A lysine sits one residue in from the start of this target, close to an aspartate. Beside this charged pair lie a strand end that offers bare backbone, a greasy patch and a scatter of further lysines and acids. An antibody that settles here must answer each of these features with a suitable side chain. The target is a bacterial DUF2620 domain-containing protein, and the binder is an antibody Fv with a heavy chain (HC) and a light chain (LC). All the structures and all the binding effects described here were computed; none was measured.

Target sequence: MKKIVIGGQIDKNEVKDLVEKFSEGQFEIDIKSDLDAAMAVKSGQADYYVGACNTGGGGALAMALALLGRENCVTVSMPGNVMPEAEIRENVQSGKTAFGFTAQHKETVIPIIMDELKKTII

Starting binder, HC then LC: VH: QVQLQQSDAELVKPGASVKISCKASGYTFINREFHWVKQKPEQGLEWIGYINPKFDNTKYNEKFKGKATLTADKSSSTAYMQLNSLTSEDSAVYFCKMTRGEYWGQGTTLTVSS VL: DIVMTQSQKFMSTSLGNRVSVTCKASQNINELLAWFQQKPGQSPKTLIYSASRRASGVPDRFTGSGSGTDFTLTINNVQSEDLAEYFCQQYYTVPLTFGGGTKLEIK

Computed backbone of the complex, before any changes:
Amino acid sequence: MKKIVIGGQIDKNEVKDLVEKFSEGQFEIDIKSDLDAAMAVKSGQADYYVGACNTGGGGALAMALALLGRENCVTVSMPGNVMPEAEIRENVQSGKTAFGFTAQHKETVIPIIMDELKKTII
Amino acid sequence: QVQLQQSDAELVKPGASVKISCKASGYTFINREFHWVKQKPEQGLEWIGYINPKFDNTKYNEKFKGKATLTADKSSSTAYMQLNSLTSEDSAVYFCKMTRGEYWGQGTTLTVSS
Amino acid sequence: DIVMTQSQKFMSTSLGNRVSVTCKASQNINELLAWFQQKPGQSPKTLIYSASRRASGVPDRFTGSGSGTDFTLTINNVQSEDLAEYFCQQYYTVPLTFGGGTKLEIK
């Protein structure tokens, strides 16, 4: 199975639970530190990174940006600003592997990310 | 329009090697898995393995380790499969398939004949 | 390795009918099952992924169902262009494995 690692600064268990719910049994899901999560994706031990913080992608994606590169990462929400659904879908479709967001928006963005990821693995 | 174009049919002698190519066009060659599949009329479809060029990740069917080597060239958007030490059992049609977008190459027929 | 079994090697039907192609996995694969169509002389085409989700551009008359070990592809209102061989494939674990195929003949 493809693997999603949960990183980020906050709400790791809540993010994991949402990712599990919307994965519908199609992904293995594990919680790791930001460093271990980014290393797992870089080495191919994991396929995708999902993480939350209070400010969006910056705190959630610091190690992913350093190890995977800016072109592989996307911030899909910040306080007061959620990326439009079509744009979230386009970023998954383009091949992004690391997704950061504000924890308040986890119920909004995770379903969209997961719907597109399920299409990506086939 | 996304297309996977495979190299032409090959006729080769036993013991030789061949390198089959799969070029992606109309699409960025980034963060997709390129799978290789063998089809013989009476044995159906067999999965050989995949490569993801992003971080050079590969996985192989154990049956094909040593037989097949998967590589990719990002600059030309081309995935390759090399088949070594060919025998008549390697005669088949070989397909490449890219994940997401449901794209298959047209197939490459390999005939190994003395 | 996970063995995928399509017990019906050949099926025959008439235009407009409904047919069901079955596929059984040797162990639980959740919903990580795809269906492929291969017309004579062509490369395979993905019809269904995640057991029940249609790939882009696939007509609504193709539906997939099942989970765990027992899966079904249903073709409603069979059309002449549905003359093909149908394969299931699991992508739960490596090596990825295919069913033996079911050839659909249209009278």

Residues are numbered sequentially along each chain, not by an antibody scheme. In each round, one or two swaps were made in the parent, meaning the best design so far, and a swap was carried forward only if the result was predicted to beat that parent.

The first round made the swap R100K in HC. Arg100, in CDR-H3, formed a salt bridge with target Glu116, hydrogen-bonded to Thr120 and lay against Gln93 and Lys119. According to the structural model, HC R100K left binding to the target about unaffected, so the parent stayed as it was. Lys100 gave up the salt bridge but hydrogen-bonded to the backbone of Gln93 and still rested on Thr120. Lysine keeps the positive charge and much of the reach of arginine, which may be why so little changed.

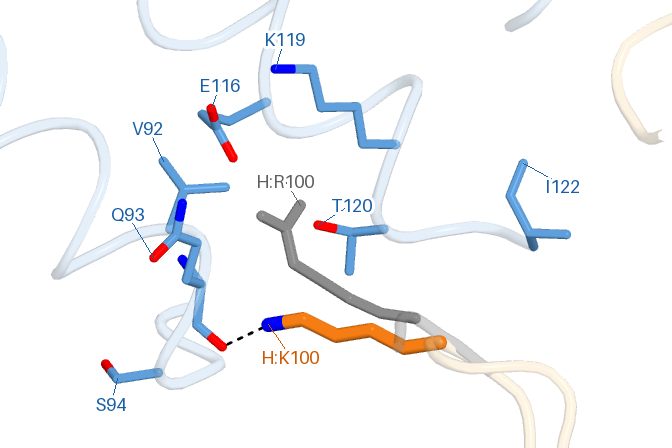
HC R100K, with the old side chain in gray, the new one in orange and target residues including Gln93, Glu116, Lys119 and Thr120 in blue. In every panel, a dashed line is a polar contact in that particular model; the text goes by what most predictions agree on, which may be fewer bonds.

The next round turned to CDR-H1 with HC E33R. Glu33 formed a salt bridge with target Lys2, although it also sat near the like-charged Asp47. Status of HC E33R: predicted affinity was much diminished versus the parent, which was kept. The model no longer placed Arg33 with any confidence. The swap put a positive charge where a negative one had faced Lys2, so repulsion probably replaced attraction.

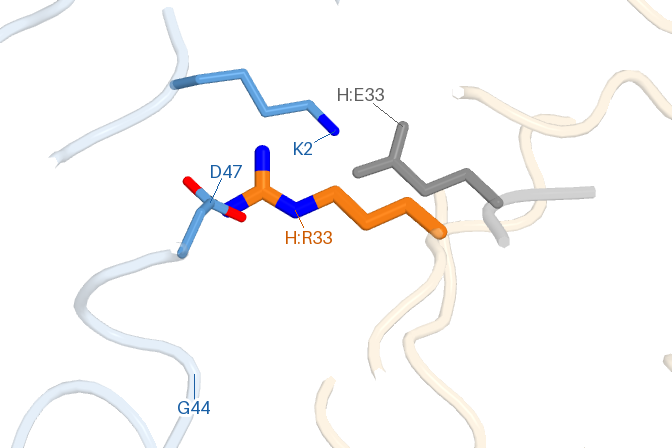
HC E33R, shown with target residues Lys2, Gly44 and Asp47.

The third round made LC R53E. Arg53, in CDR-L2, formed salt bridges with target Glu24 and Asp115, but it also lay near Lys118, which shares its charge. With LC R53E, the binder was predicted to rank alongside the parent, and the parent did not change. Glu53 made no lasting contact, and HC Arg100 lost its link to Glu116 as well. That so much could go at so little predicted cost suggests that the salt bridges of Arg53 were partly offset by the nearby lysine.

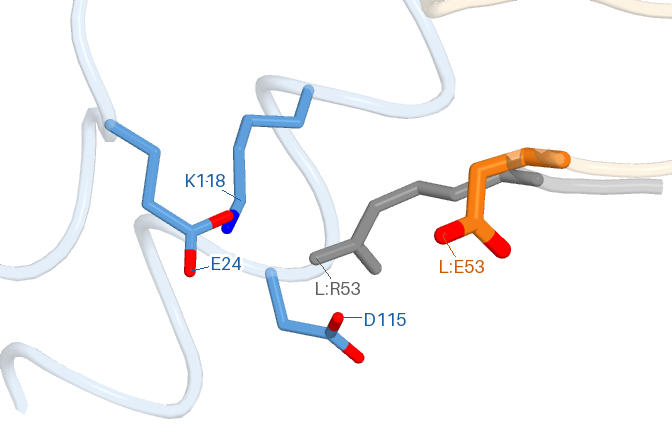
LC R53E, shown with target residues Glu24, Asp115 and Lys118.

The same position was changed again, from the same parent, with LC R53V. This swap exchanged the charged arginine, with its salt bridges to Glu24 and Asp115, for a short, greasy side chain. The LC R53V variant was predicted to bind the target about as well as the parent, which again stayed in place. Val53 reached nothing on the target, and HC Arg100 loosened its hold on Gln93 and Glu116. Like the glutamate before it, valine suggests that this arginine contributed little on balance.

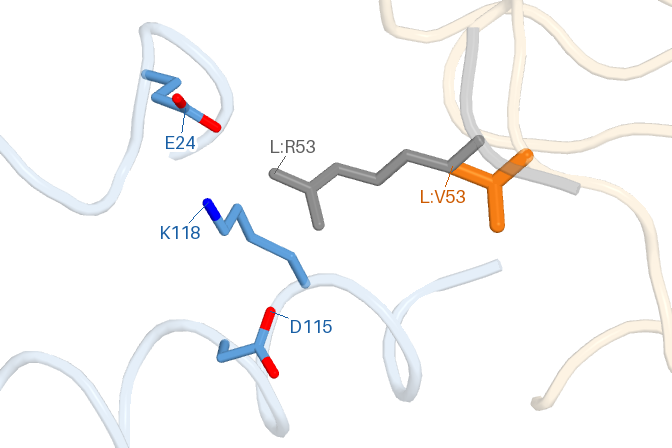
LC R53V, shown with target residues Glu24, Asp115 and Lys118.

Round five combined two swaps, HC R32L/K54A. The side chain of Arg32 hydrogen-bonded to the backbone of target Gln93, while Lys54 hydrogen-bonded to Asn72 and lay against Asn72 and Thr97. According to the structural model, HC R32L/K54A increased binding to the target, a plain gain, and both swaps were carried into the new parent. Neither new side chain made a lasting contact of its own. Instead, HC Ile30 settled on Gly95 and HC Asn31 on Thr97, while HC Arg100 lost Glu116. Removing two positive charges may have spared the cost of stripping water from them, but the round could not say which swap mattered.

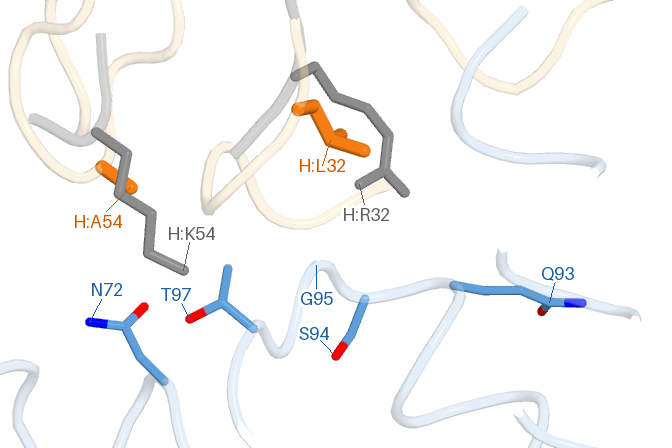
HC R32L and K54A, shown with target residues Asn72, Gln93, Ser94, Gly95 and Thr97.

Round six paired HC R100L with LC Y49F. In this parent, Arg100 hydrogen-bonded to the backbone of target Val92 and rested on Thr120, and LC Tyr49 lay against Lys119 and Ile122. Status of HC R100L/LC Y49F: predicted affinity fell far below the parent's, so neither swap was kept. Leu100 still touched Thr120, and Phe49 held its old neighbors and added Lys118, though HC Ile30 came away from Gly95. Contacts this well preserved do not explain so large a loss, and the pair leaves open which swap was to blame.

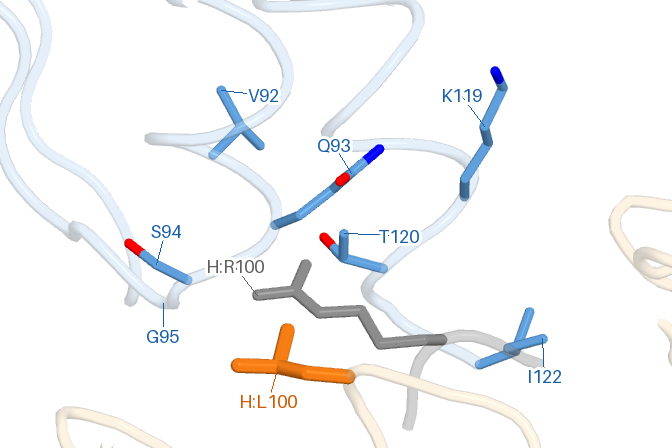
HC R100L, shown with target residues including Val92, Gln93, Lys119, Thr120 and Ile122.

Position 100 changed once more in round seven, with HC N57E/R100G. Asn57, in CDR-H2, only grazed target Lys42, Ser43 and Gly44, while Arg100 held the backbone of Val92 and rested on Thr120. With HC N57E/R100G, the binder was predicted to rank far below the parent, which was retained. Neither new residue could be placed with confidence. Charge alone gives no ready answer, since a glutamate near Lys42 might have been expected to help, and the two swaps could not yet be told apart.

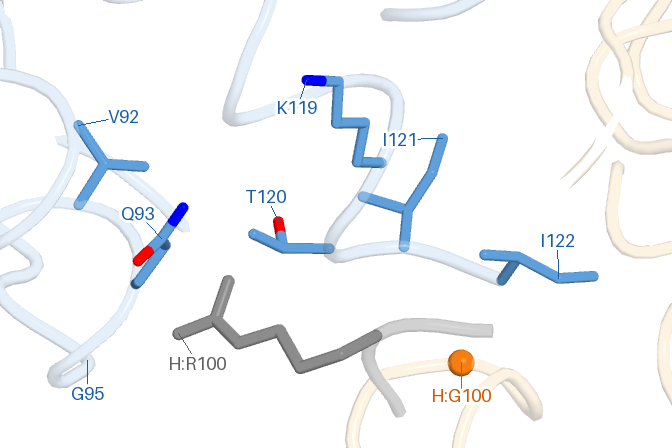
HC R100G, laid onto the earlier design's pose, with target residues including Val92, Gln93, Thr120 and Ile122.

Round eight was HC R100T/LC R53P. HC Arg100 had the same contacts with Val92 and Thr120, and LC Arg53 now formed a salt bridge with Asp115 while still sitting close to Lys118. The HC R100T/LC R53P variant was predicted to bind the target far less avidly than the parent, and both swaps were dropped. Thr100 moved onto Gln93, Pro53 touched nothing, and HC Ile30 again let go of Gly95. Proline stiffens the backbone, which may have hurt the loop, but the contacts do not settle how the loss was shared.

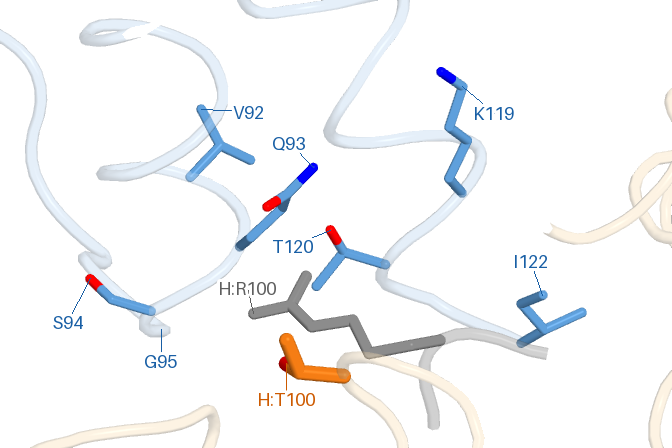
HC R100T, shown with target residues including Val92, Gln93, Gly95, Thr120 and Ile122.

Round nine made HC T28D/Y50K. Thr28 brushed target Ser94, and Tyr50 brushed Lys2. According to the structural model, HC T28D/Y50K decreased binding to the target, a plain loss, and the parent stood. Asp28 still did no more than brush Ser94, whereas Lys50 now faced Lys2 with the same charge. Repulsion between the two lysines is a likely contributor, though the pair does not prove it.

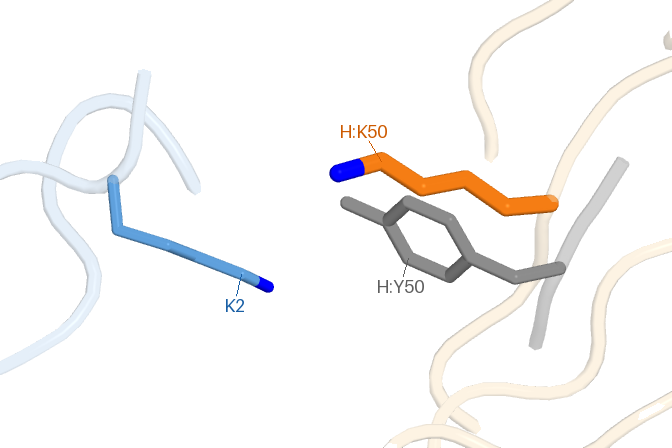
HC Y50K, shown with target residue Lys2.

Round ten made HC R100G alone. Once more the side chain at stake was the arginine that hydrogen-bonded to the backbone of Val92 and rested on Thr120. Status of HC R100G: predicted affinity improved plainly over the parent, and the glycine was carried forward. The backbone of Gly100 now hydrogen-bonded with the backbones of Thr120 and Ile122. HC Leu32 settled on Gly95, while HC Ile30 left Gly95 and HC Asn31 left Thr97. With no side chain in the way, the loop could probably lie closer to the target's backbone. The result also casts light on round seven: the same glycine helped by itself from the same parent, so N57E was probably what spoiled that pair.

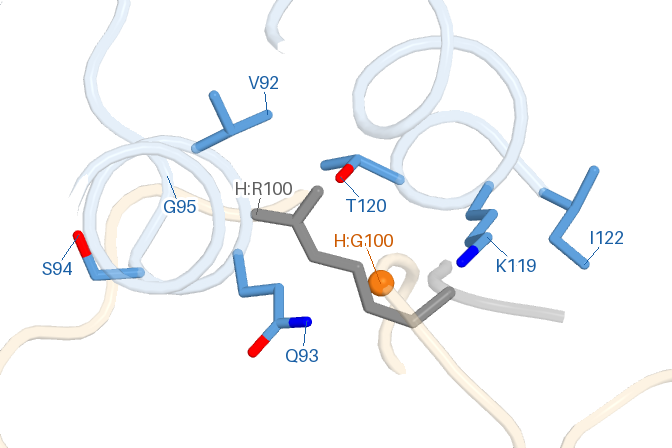
HC R100G, shown with target residues including Val92, Gln93, Gly95, Thr120 and Ile122.

Round eleven changed a leucine in each chain, with HC L32M/LC L32R. HC Leu32 lay on target Gly95, and LC Leu32, in CDR-L1, lay on Met1 and Gln26. With HC L32M/LC L32R, the binder was predicted to rank far below the parent, and neither swap was kept. Both new side chains lost any dependable placement. Arginine is a poor match for the greasy Met1, so the LC swap is the likelier culprit, but the round did not separate the two.

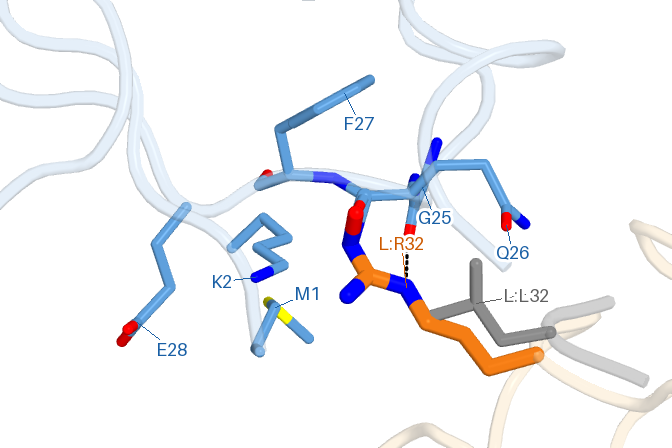
LC L32R, shown with target residues including Met1, Lys2, Gly25 and Gln26.

Round twelve returned to the HC position alone with L32R, which exchanged the leucine resting on Gly95 for the arginine of the starting design. The HC L32R variant was predicted to bind the target less avidly than the parent, by a plain margin, so leucine stayed. Arg32 recovered its hydrogen bond to the backbone of Gln93, and HC Asn31 regained Thr97 but lost a hydrogen bond to Asn72. One hydrogen bond evidently did not repay what was lost, perhaps because burying a charge is costly.

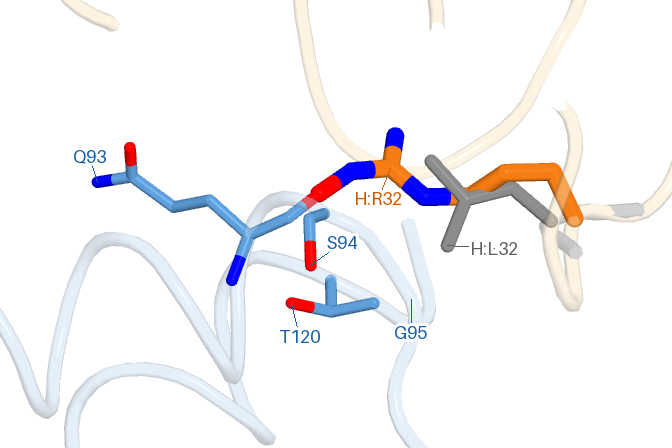
HC L32R, shown with target residues Gln93, Ser94, Gly95 and Thr120.

Round thirteen made HC K97Y. The side chain of Lys97, in CDR-H3, hydrogen-bonded to the backbone of target Ile122. According to the structural model, HC K97Y greatly decreased binding to the target, and the lysine was kept. Tyr97 had no trustworthy position. A bulky aromatic ring is a poor stand-in for a slim, charged chain, which probably cost the hydrogen bond.

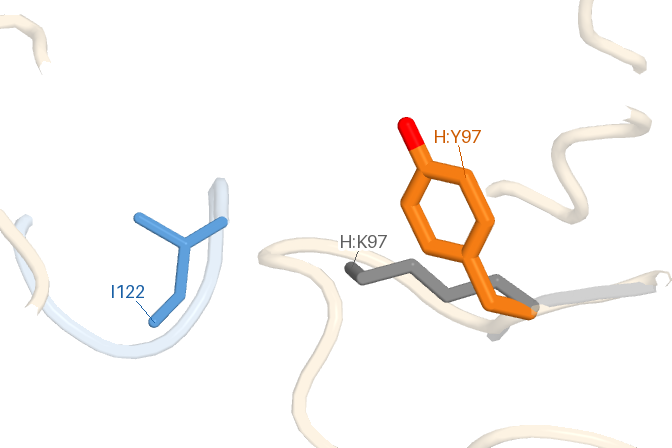
HC K97Y, laid onto the earlier design's pose, with target residue Ile122.

Round fourteen tested HC K97M/LC N30L. Lys97 held the backbone of Ile122 as before, and the side chain of LC Asn30 hydrogen-bonded to the backbone of target Gly25. Status of HC K97M/LC N30L: predicted affinity was much diminished versus the parent, which remained unchanged. Neither residue was confidently placed. Methionine and leucine are greasy and cannot replace the lost hydrogen bonds, a likely reason for the drop, although its division between the two swaps is unknown.

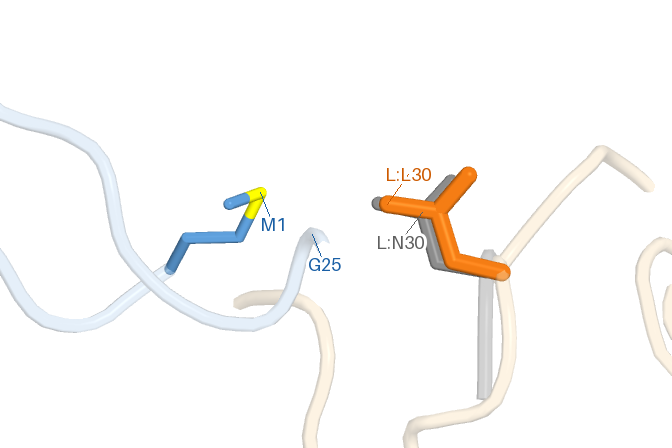
LC N30L, laid onto the earlier design's pose, with target residues Met1 and Gly25.

Round fifteen made HC N52K, in CDR-H2. Asn52 had no lasting contact with the target. With HC N52K, the binder was predicted to rank far above the parent, and the lysine was carried forward. Lys52 formed a salt bridge with target Asp47, and HC Ile30 spread over Asn72, Ser94 and Gly95, while HC Asn31 gave up its hydrogen bond to Asn72. The attraction of opposite charges is the probable reason, in a spot where the acid had previously faced only the like charge of HC Glu33.

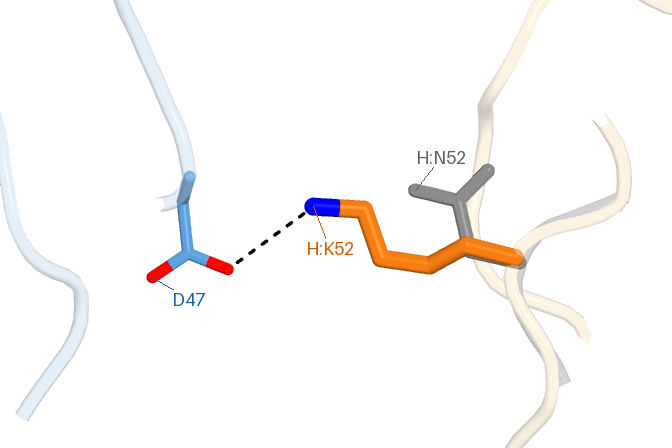
HC N52K, shown with target residue Asp47.

That last parent was the overall best, and it was predicted to bind far better than the starting design. It carried four swaps, all in HC: R32L, N52K, K54A and R100G.

Final binder, HC then LC: VH: QVQLQQSDAELVKPGASVKISCKASGYTFINLEFHWVKQKPEQGLEWIGYIKPAFDNTKYNEKFKGKATLTADKSSSTAYMQLNSLTSEDSAVYFCKMTGGEYWGQGTTLTVSS VL: DIVMTQSQKFMSTSLGNRVSVTCKASQNINELLAWFQQKPGQSPKTLIYSASRRASGVPDRFTGSGSGTDFTLTINNVQSEDLAEYFCQQYYTVPLTFGGGTKLEIK

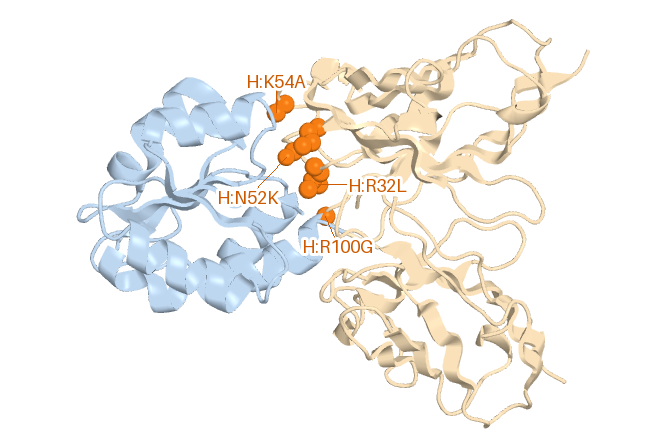
The whole final complex, with the target in pale blue, the binder in pale orange and the side chains that differ from the start as orange spheres.

What does this target want from a binder? The predictions favor matching charges first. HC position 33 wants an acid to face Lys2, and position 52 wants a lysine to face Asp47. Positive charge near Lys2 looks unwise: arginine at 33 was predicted to do great harm, and lysine at 50 was part of a losing pair.

At the strand end, HC position 97 favors lysine, which holds the backbone of Ile122; tyrosine failed there alone, and methionine failed in a pair. HC position 100 favors glycine, whose backbone can pair with the target's. Lysine merely matched arginine there in the starting design, while leucine and threonine lost in company with other swaps, so their own effects remain uncertain.

HC position 32 favors leucine over arginine beside Ser94 and Gly95, with methionine unresolved. Alanine at 54 came in with a winning pair and was never tested alone. Asparagine at 57 is best left in place, since glutamate there probably did the damage in its pair.

On the light chain, the predictions favor keeping a greasy residue at 32 against Met1 and a polar asparagine at 30 for the backbone of Gly25, though both lessons rest on paired swaps. Position 53 looks tolerant, since glutamate and valine each matched arginine in the starting design, but proline there remains suspect. Above all, the predictions favor judging a polar contact by its surroundings: some hydrogen bonds and salt bridges here could be given up at no predicted cost, while a single well-placed charge brought a large predicted gain.